# Binding the loops of an FHA domain

The target is an FHA domain-containing protein from a Thermoleophilia bacterium. Its site is made almost entirely of loops, where charged side chains and exposed backbone lie beside hydrophobic patches. A binder has to cover those patches while finding partners for the polar groups it takes away from water.

Target sequence: MHCTNCGHQNTEDANYCAKCGSYLVAESHTGTIAMPLPGVGRDPESHVPVEPSGGQGAALVIRSGGGRAGERFRINDKTTIGRSPSSDVFLDDITVSREHAVVYNDASSVRVEDRASLNGTFVNHERVEKCTLVHGDEIQIGKYKLTYLED

Starting design, a 90-residue minibinder: SMYWVIEYQGDDGKNYPLLYYEAENGNNEVLRVFAEESVAERYLEAYREDLEDEYPVSLSKMSKAEILEAVKGQPNRLPDGDVFKIELVR

A model of the two together, with the target as the first chain:
Amino acid sequence: MHCTNCGHQNTEDANYCAKCGSYLVAESHTGTIAMPLPGVGRDPESHVPVEPSGGQGAALVIRSGGGRAGERFRINDKTTIGRSPSSDVFLDDITVSREHAVVYNDASSVRVEDRASLNGTFVNHERVEKCTLVHGDEIQIGKYKLTYLED
Amino acid sequence: SMYWVIEYQGDDGKNYPLLYYEAENGNNEVLRVFAEESVAERYLEAYREDLEDEYPVSLSKMSKAEILEAVKGQPNRLPDGDVFKIELVR
């Protein structure tokens, strides 16, 4: 799969270009954070979805970093965060580990777990290995600040 | 005193100290420096395994003055008024 922004050859399972960070899905709208397209970075081939009621549900929203403020990611049972283009939440930052953190949603709680990252995962300004998330929590990974929402 | 510093090679071919961001006690740019080469080499290897061929990384031996000068030249520094932290890893 070639990146339409920079031409870099990416693997077929990549959600984002490994070189430039552009979203690789044919309908990608990277950089247009105010757009109504929630859940970018989903694997479109792996779903028989039950749509979230009322547009609500557990999500991560980029508040700052990489010029990507406003990007929203729906949290499924397991949501990966990292610098790998295969991540569900791709963060193109040299200081973000390839497999940096994972968010788990088991229907009763949502938690973030650091995956032995080189530089750590921070929740509300505290370094964590595991942390249960509540609405409004700030997660910092590298230069990216994300807010956990459970609308 | 001399310290080991991990640098990465940017797209311009120049080497820069590898800064990261942490939220403890505010938002800080942090540089790890190492008193001992063997400790620095373990961190370097972990970075090489994680970064693969995206960003070449290397060690440099620097005085405190050289570190401060290298950080001043760092692209993407935070705006005026920001202070980076040095974390000494033993």

All structures and outcomes here come from computational prediction, with nothing measured. Each trial mutates the reference, meaning the best design so far, which is the starting design until another outperforms it.

## 1. R32->F/L51->M

Binder strand residue R32 hydrogen-bonds to target N119 and the L118 backbone, close to the like-charged R127. Binder L51, in the first helix, rests against target I94. How does R32->F/L51->M fare?

Result: It strongly underperforms in silico, with no reliable binding mode. Phenylalanine cannot replace arginine's hydrogen bonds, a plausible cost, though methionine may contribute.

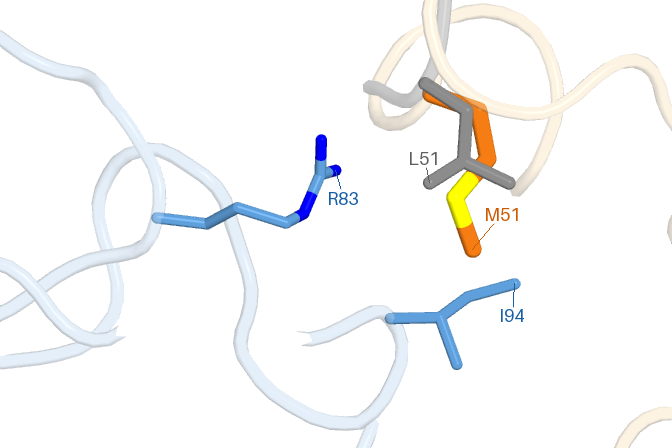
L51->M beside target R83 and I94, with the old side chain gray, the new one orange and target residues blue. The close-ups each come from a single predicted structure, whose polar contacts are dashed; the description keeps to bonds found in a majority of the models.

## 2. Y20->Q/A23->L

In a binder loop, Y20 lies against target T95 and N119. Binder A23 meets target F122, H125 and Q140, its backbone hydrogen-bonding to H125. What follows from Y20->Q/A23->L?

Result: The calculation strongly disfavors the pair and cannot place the binder dependably. Losing the ring or crowding position 23 could be responsible.

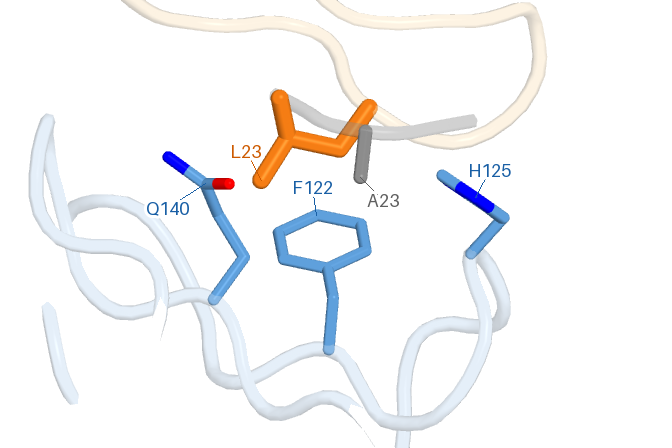
A23->L with target F122, H125 and Q140.

## 3. A46->I/L51->I

On the binder's first helix, A46 grazes target L118 and L51 contacts target I94. What does A46->I/L51->I do?

Result: It is computed to be highly unfavorable, and the docking is uncertain. Two beta-branched residues may strain the helix.

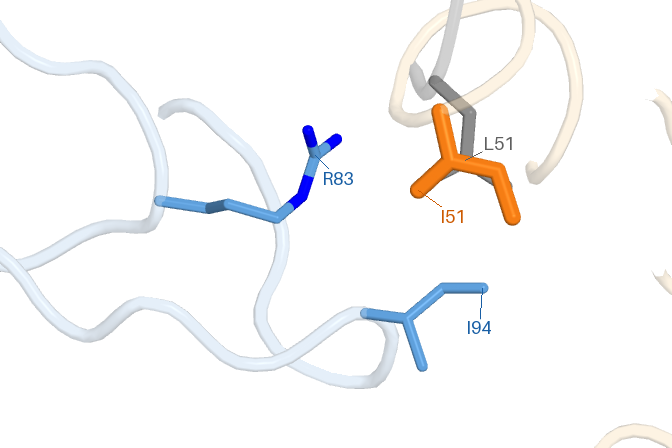
L51->I near target R83 and I94.

## 4. D50->P/Y55->I

Binder D50, on the same helix, forms a salt bridge with target R83, hydrogen-bonds to R83 and R98, and nestles against S97, R98 and L118. Binder loop residue Y55 touches target I94. How does D50->P/Y55->I compare?

Result: It underperforms by a wide margin in silico, yielding no trustworthy complex. Proline lacks both the charge and a backbone NH, a likely problem, although Y55 changes too.

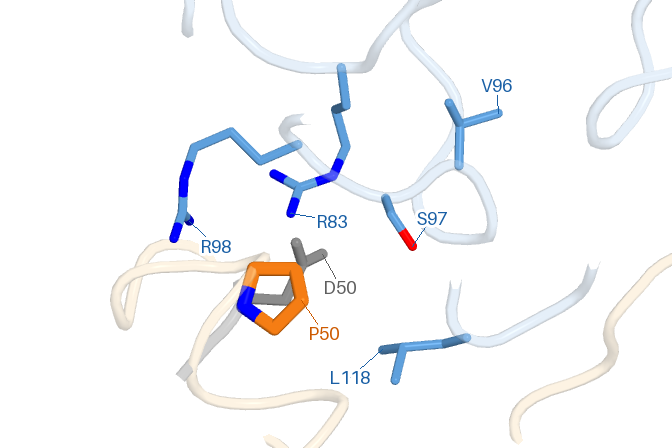
D50->P among target R83, S97, R98 and L118.

## 5. A23->D/D50->E

Binder A23 sits against target F122, H125 and Q140, while binder D50 pairs with target R83. What comes of A23->D/D50->E?

Result: The calculation disfavors it. E50 keeps aspartate's contacts. D23 adds a hydrogen bond to target H125 and a salt bridge with K145, but approaches the negative E138. The binder moves, and its R32 loses the bond to the target's L118 backbone, perhaps outweighing those gains.

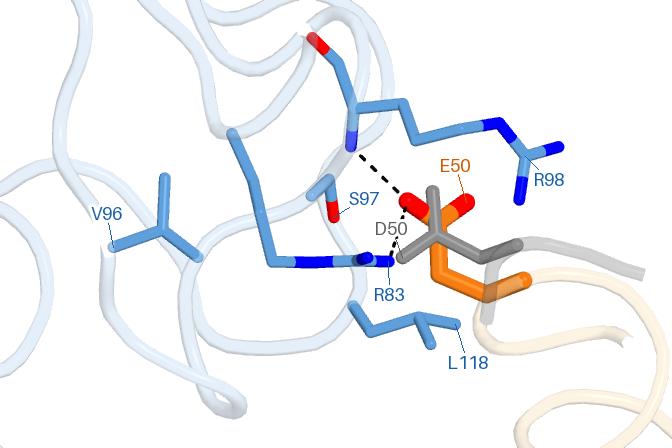
D50->E among target R83, S97, R98 and L118.

## 6. A23->D

What happens when A23->D alone replaces the binder's methyl group facing target F122, H125 and Q140?

Result: It underperforms in silico. The extra H125 bond, the approach to E138, the displacement and the lost R32 bond all recur. Aspartate here is enough to hurt, probably through charge repulsion and the cost of shedding water.

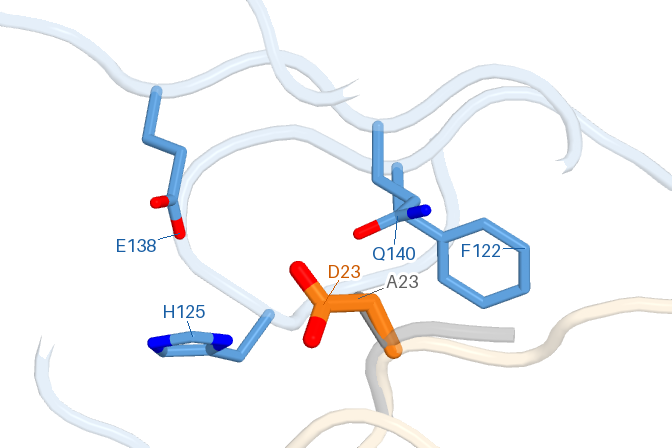
A23->D with target F122, H125, E138 and Q140.

## 7. D50->E/L51->M

Binder D50 engages target R83 and R98, and its neighbor L51 covers target I94. How does D50->E/L51->M fare?

Result: It is computed to be unfavorable, with no dependable placement. Charge and hydrophobicity are preserved, so side-chain shape may matter at one or both positions.

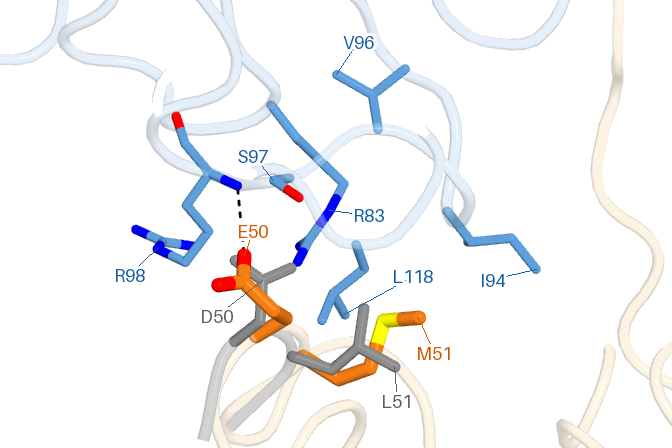
D50->E/L51->M near target R83, I94 and R98.

## 8. L18->I/E52->D

Binder loop residues L18 and E52 respectively contact target I94 and form a salt bridge with target R98. What is the effect of L18->I/E52->D?

Result: The pair is disfavored by the calculation, and its binding mode is unresolved. Altered branching or a shorter reach toward R98 might explain this.

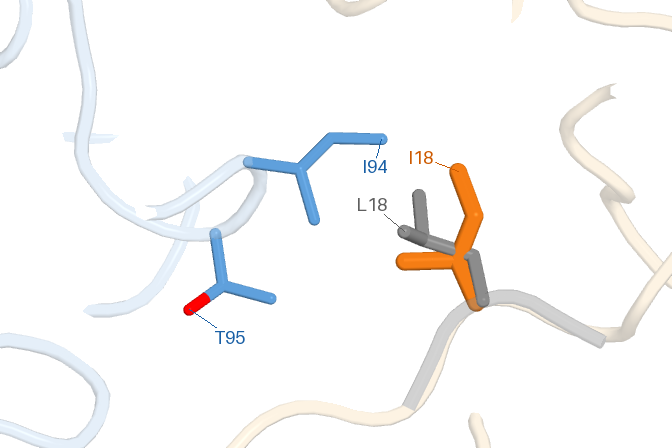
L18->I beside target I94 and T95.

## 9. Y21->F/E52->Q

Binder loop residue Y21 leans on target G142 and K143, while binder E52 pairs with target R98. Where does Y21->F/E52->Q land?

Result: It is computed to be about neutral, and the reference stays. F21 adds contact with target T95, while Q52 only brushes R98. The binder shifts, and its E49 and D50 lose backbone hydrogen bonds to R98. Gains and losses may cancel.

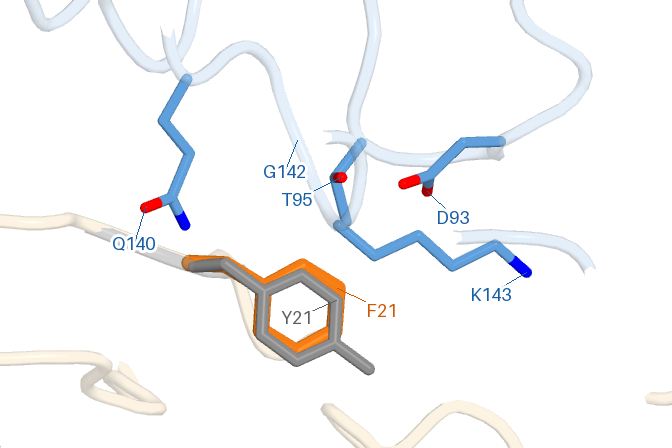
Y21->F with target T95, G142 and K143.

## 10. N27->W/E54->F

In the binder's loops, N27 hydrogen-bonds to target K145 and E54 forms a salt bridge with target R83. How does N27->W/E54->F perform?

Result: The calculation heavily disfavors it and finds no convincing arrangement. Bulky rings probably substitute poorly for one or both polar partners.

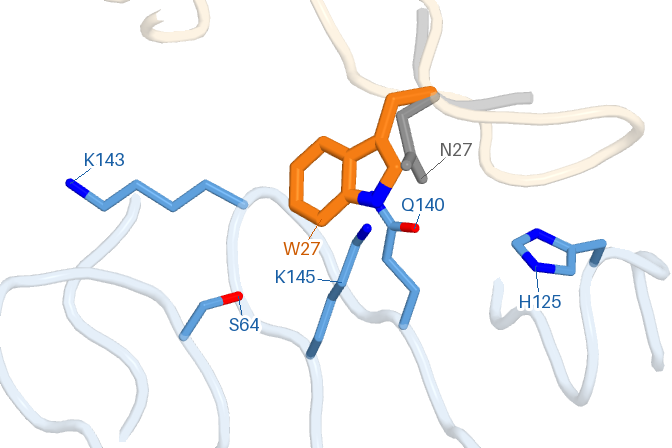
N27->W near target K143 and K145.

## 11. E22->N

Binder loop residue E22 lies against target F122. What does E22->N do?

Result: It outperforms the reference in silico and replaces it. N22 still meets F122, while binder E24 gains contact with target E126 and a hydrogen bond to the R127 backbone. A shorter, neutral side chain may let this loop settle better.

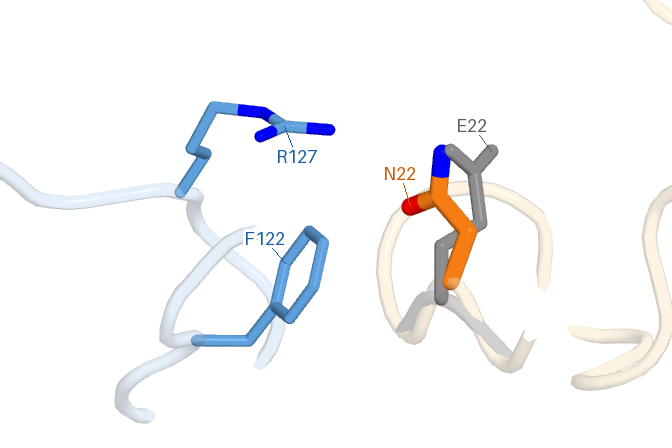
E22->N with target F122 and R127.

## 12. L51->F/A65->E

Binder L51 touches target I94, while A65, in the second helix, has no lasting target contact. How does L51->F/A65->E compare?

Result: It is computed to be unfavorable. F51 reaches target R83 as well as I94, binder D50 gains a salt bridge with target R98, and E65 makes no persistent contact. These contacts do not explain the decline.

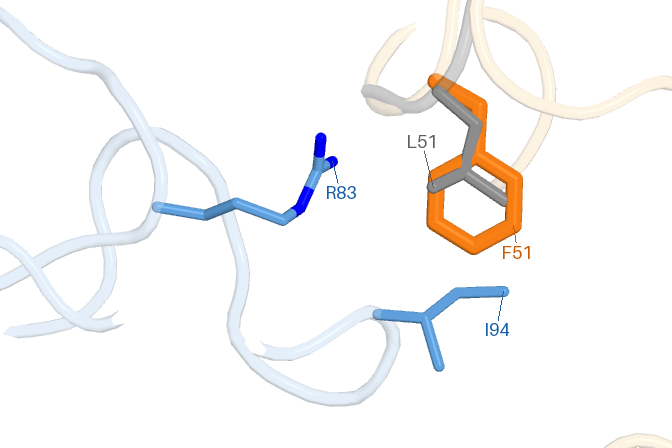
L51->F beside target R83 and I94.

## 13. A23->P/S38->K

Binder A23 now contacts target F122 and Q140, with its backbone bonded to H125. Binder S38, in the first helix, has no regular target partner. What follows from A23->P/S38->K?

Result: The calculation favors the pair, which becomes the reference. P23 gives up the hydrogen bond but fits against F122, H125 and Q140, while K38 gains no partner. Compact, uncharged proline may stiffen the loop, though its contribution is not isolated.

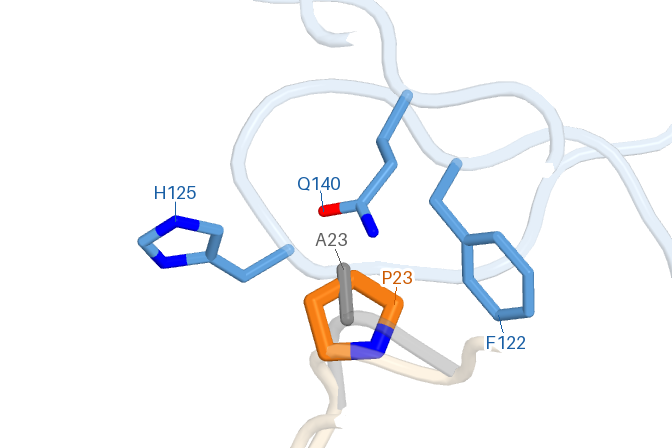
A23->P with target F122, H125 and Q140.

## 14. Y8->V/N76->D

Binder Y8, on the first strand, touches target I94, and binder loop residue N76 has no consistent target contact. How does Y8->V/N76->D fare?

Result: It outperforms in silico, and both mutations carry forward. The binder repositions, with V8 still against I94 and D76 still unpartnered. Valine suits a strand, but the contacts do not reveal which mutation helps.

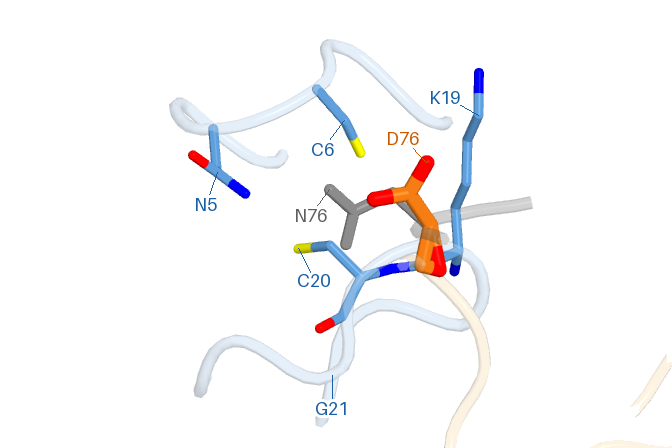
N76->D with target N5, C6, K19, C20 and G21.

## 15. E24->R/L78->E

Binder loop residue E24 contacts target F122, E126 and R127 and hydrogen-bonds to the R127 backbone. Binder L78, in another loop, makes no sustained target contact. What does E24->R/L78->E do?

Result: It is computed to be strongly unfavorable. The binder moves, R24 merely skims target H125 and E126, and E78 finds no partner. Losing E24's interactions is a likely cause, although E78 could disturb the fold.

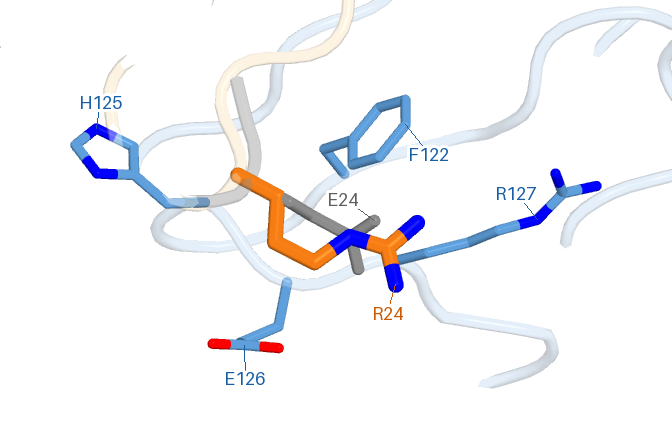
E24->R with target F122, H125, E126 and R127.

## 16. E49->L/D50->G

In the binder's first helix, E49 now just grazes target R98, while D50 engages R83, S97, R98 and L118. What comes of E49->L/D50->G?

Result: It falls far behind in silico. L49 has no lasting contact, and G50 keeps only a backbone bond to R83. The displaced binder gains packing against target L118 and R83, but loses the E54 salt bridge, R32's bond to L118 and E24's contact with E126. Removing the aspartate plausibly loosens the wider interface.

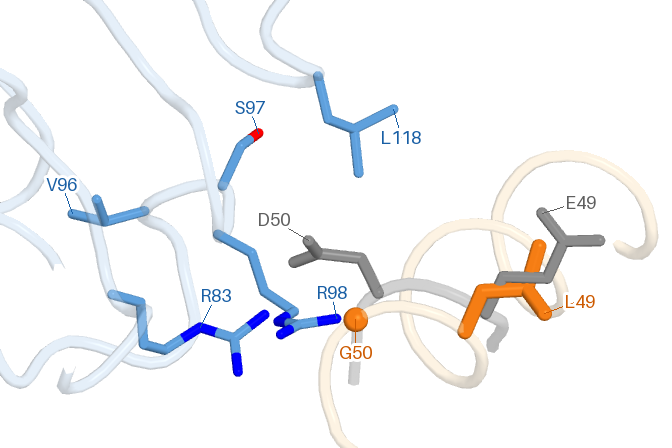
E49->L/D50->G near target R83, S97, R98 and L118.

## 17. D50->H

How does D50->H alone affect the binder position that links target R83 and R98?

Result: The calculation strongly disfavors it. H50 retains the R83 backbone bond and contact with S97 and L118, but loses the salt bridge and R98. As the binder shifts, its E24 and R32 also lose interactions. A largely neutral ring appears unable to replace the carboxylate.

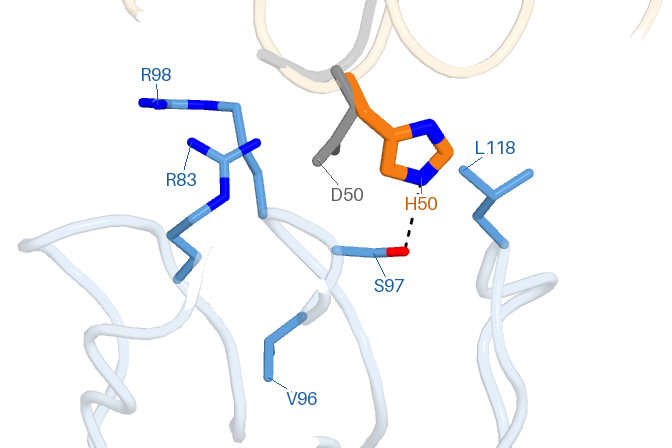
D50->H among target R83, S97, R98 and L118.

## 18. D50->L

Binder D50 touches target L118 as well as the two arginines. What is the effect of D50->L?

Result: It underperforms in silico. L50 keeps and loses the same contacts as histidine. The binder moves, its A46 meeting target L118 and its V8 leaving target I94. Hydrophobic packing apparently cannot make up for the missing polar interactions.

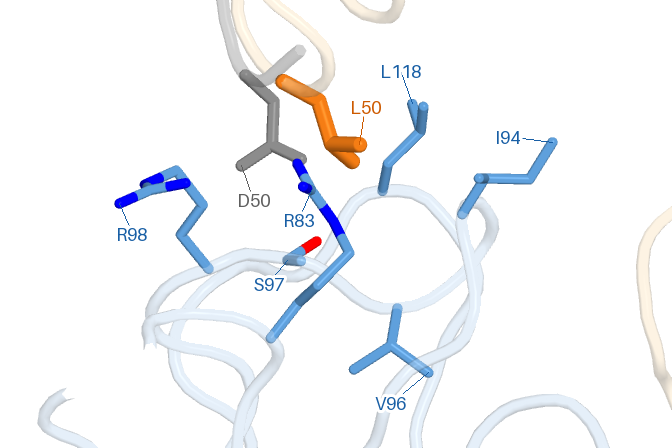
D50->L among target R83, I94, R98 and L118.

## What this target wants

The best design comes from trial 14 and carries Y8->V/E22->N/A23->P/S38->K/N76->D. It far outperforms the start in silico, with a confidently predicted interface.

Final sequence: SMYWVIEVQGDDGKNYPLLYYNPENGNNEVLRVFAEEKVAERYLEAYREDLEDEYPVSLSKMSKAEILEAVKGQPDRLPDGDVFKIELVR

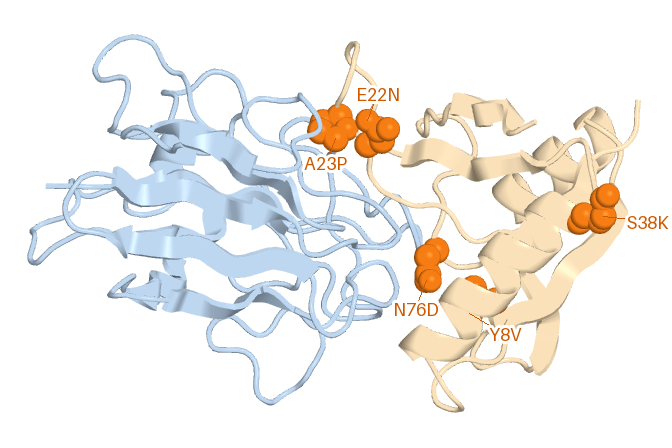
The final complex, with the target pale blue, the binder pale orange and side chains that differ from the start as orange spheres.

The predictions favor aspartate at binder position 50, engaging target R83 and R98, with E52 and E54 supplying further salt bridges. Around target I94, they favor keeping the binder's nonpolar and aromatic cluster of V8, L18, L51 and Y55. Every variant replacing L51 underperforms, though each includes a second mutation.

At target F122, the favored binder loop has neutral N22, compact P23 and an E24 that reaches the R127 backbone. Binder R32 and Y47 provide hydrogen bonds around target L118 and N119, while aromatic Y20 and Y21 cover target T95, G142 and K143.

The calculations argue most directly against aspartate at binder position 23 and against removing the carboxylate at 50. Paired mutations also caution against reversing E24's charge or trading polar partners for bulky rings. Extra contacts alone do not ensure better predicted binding.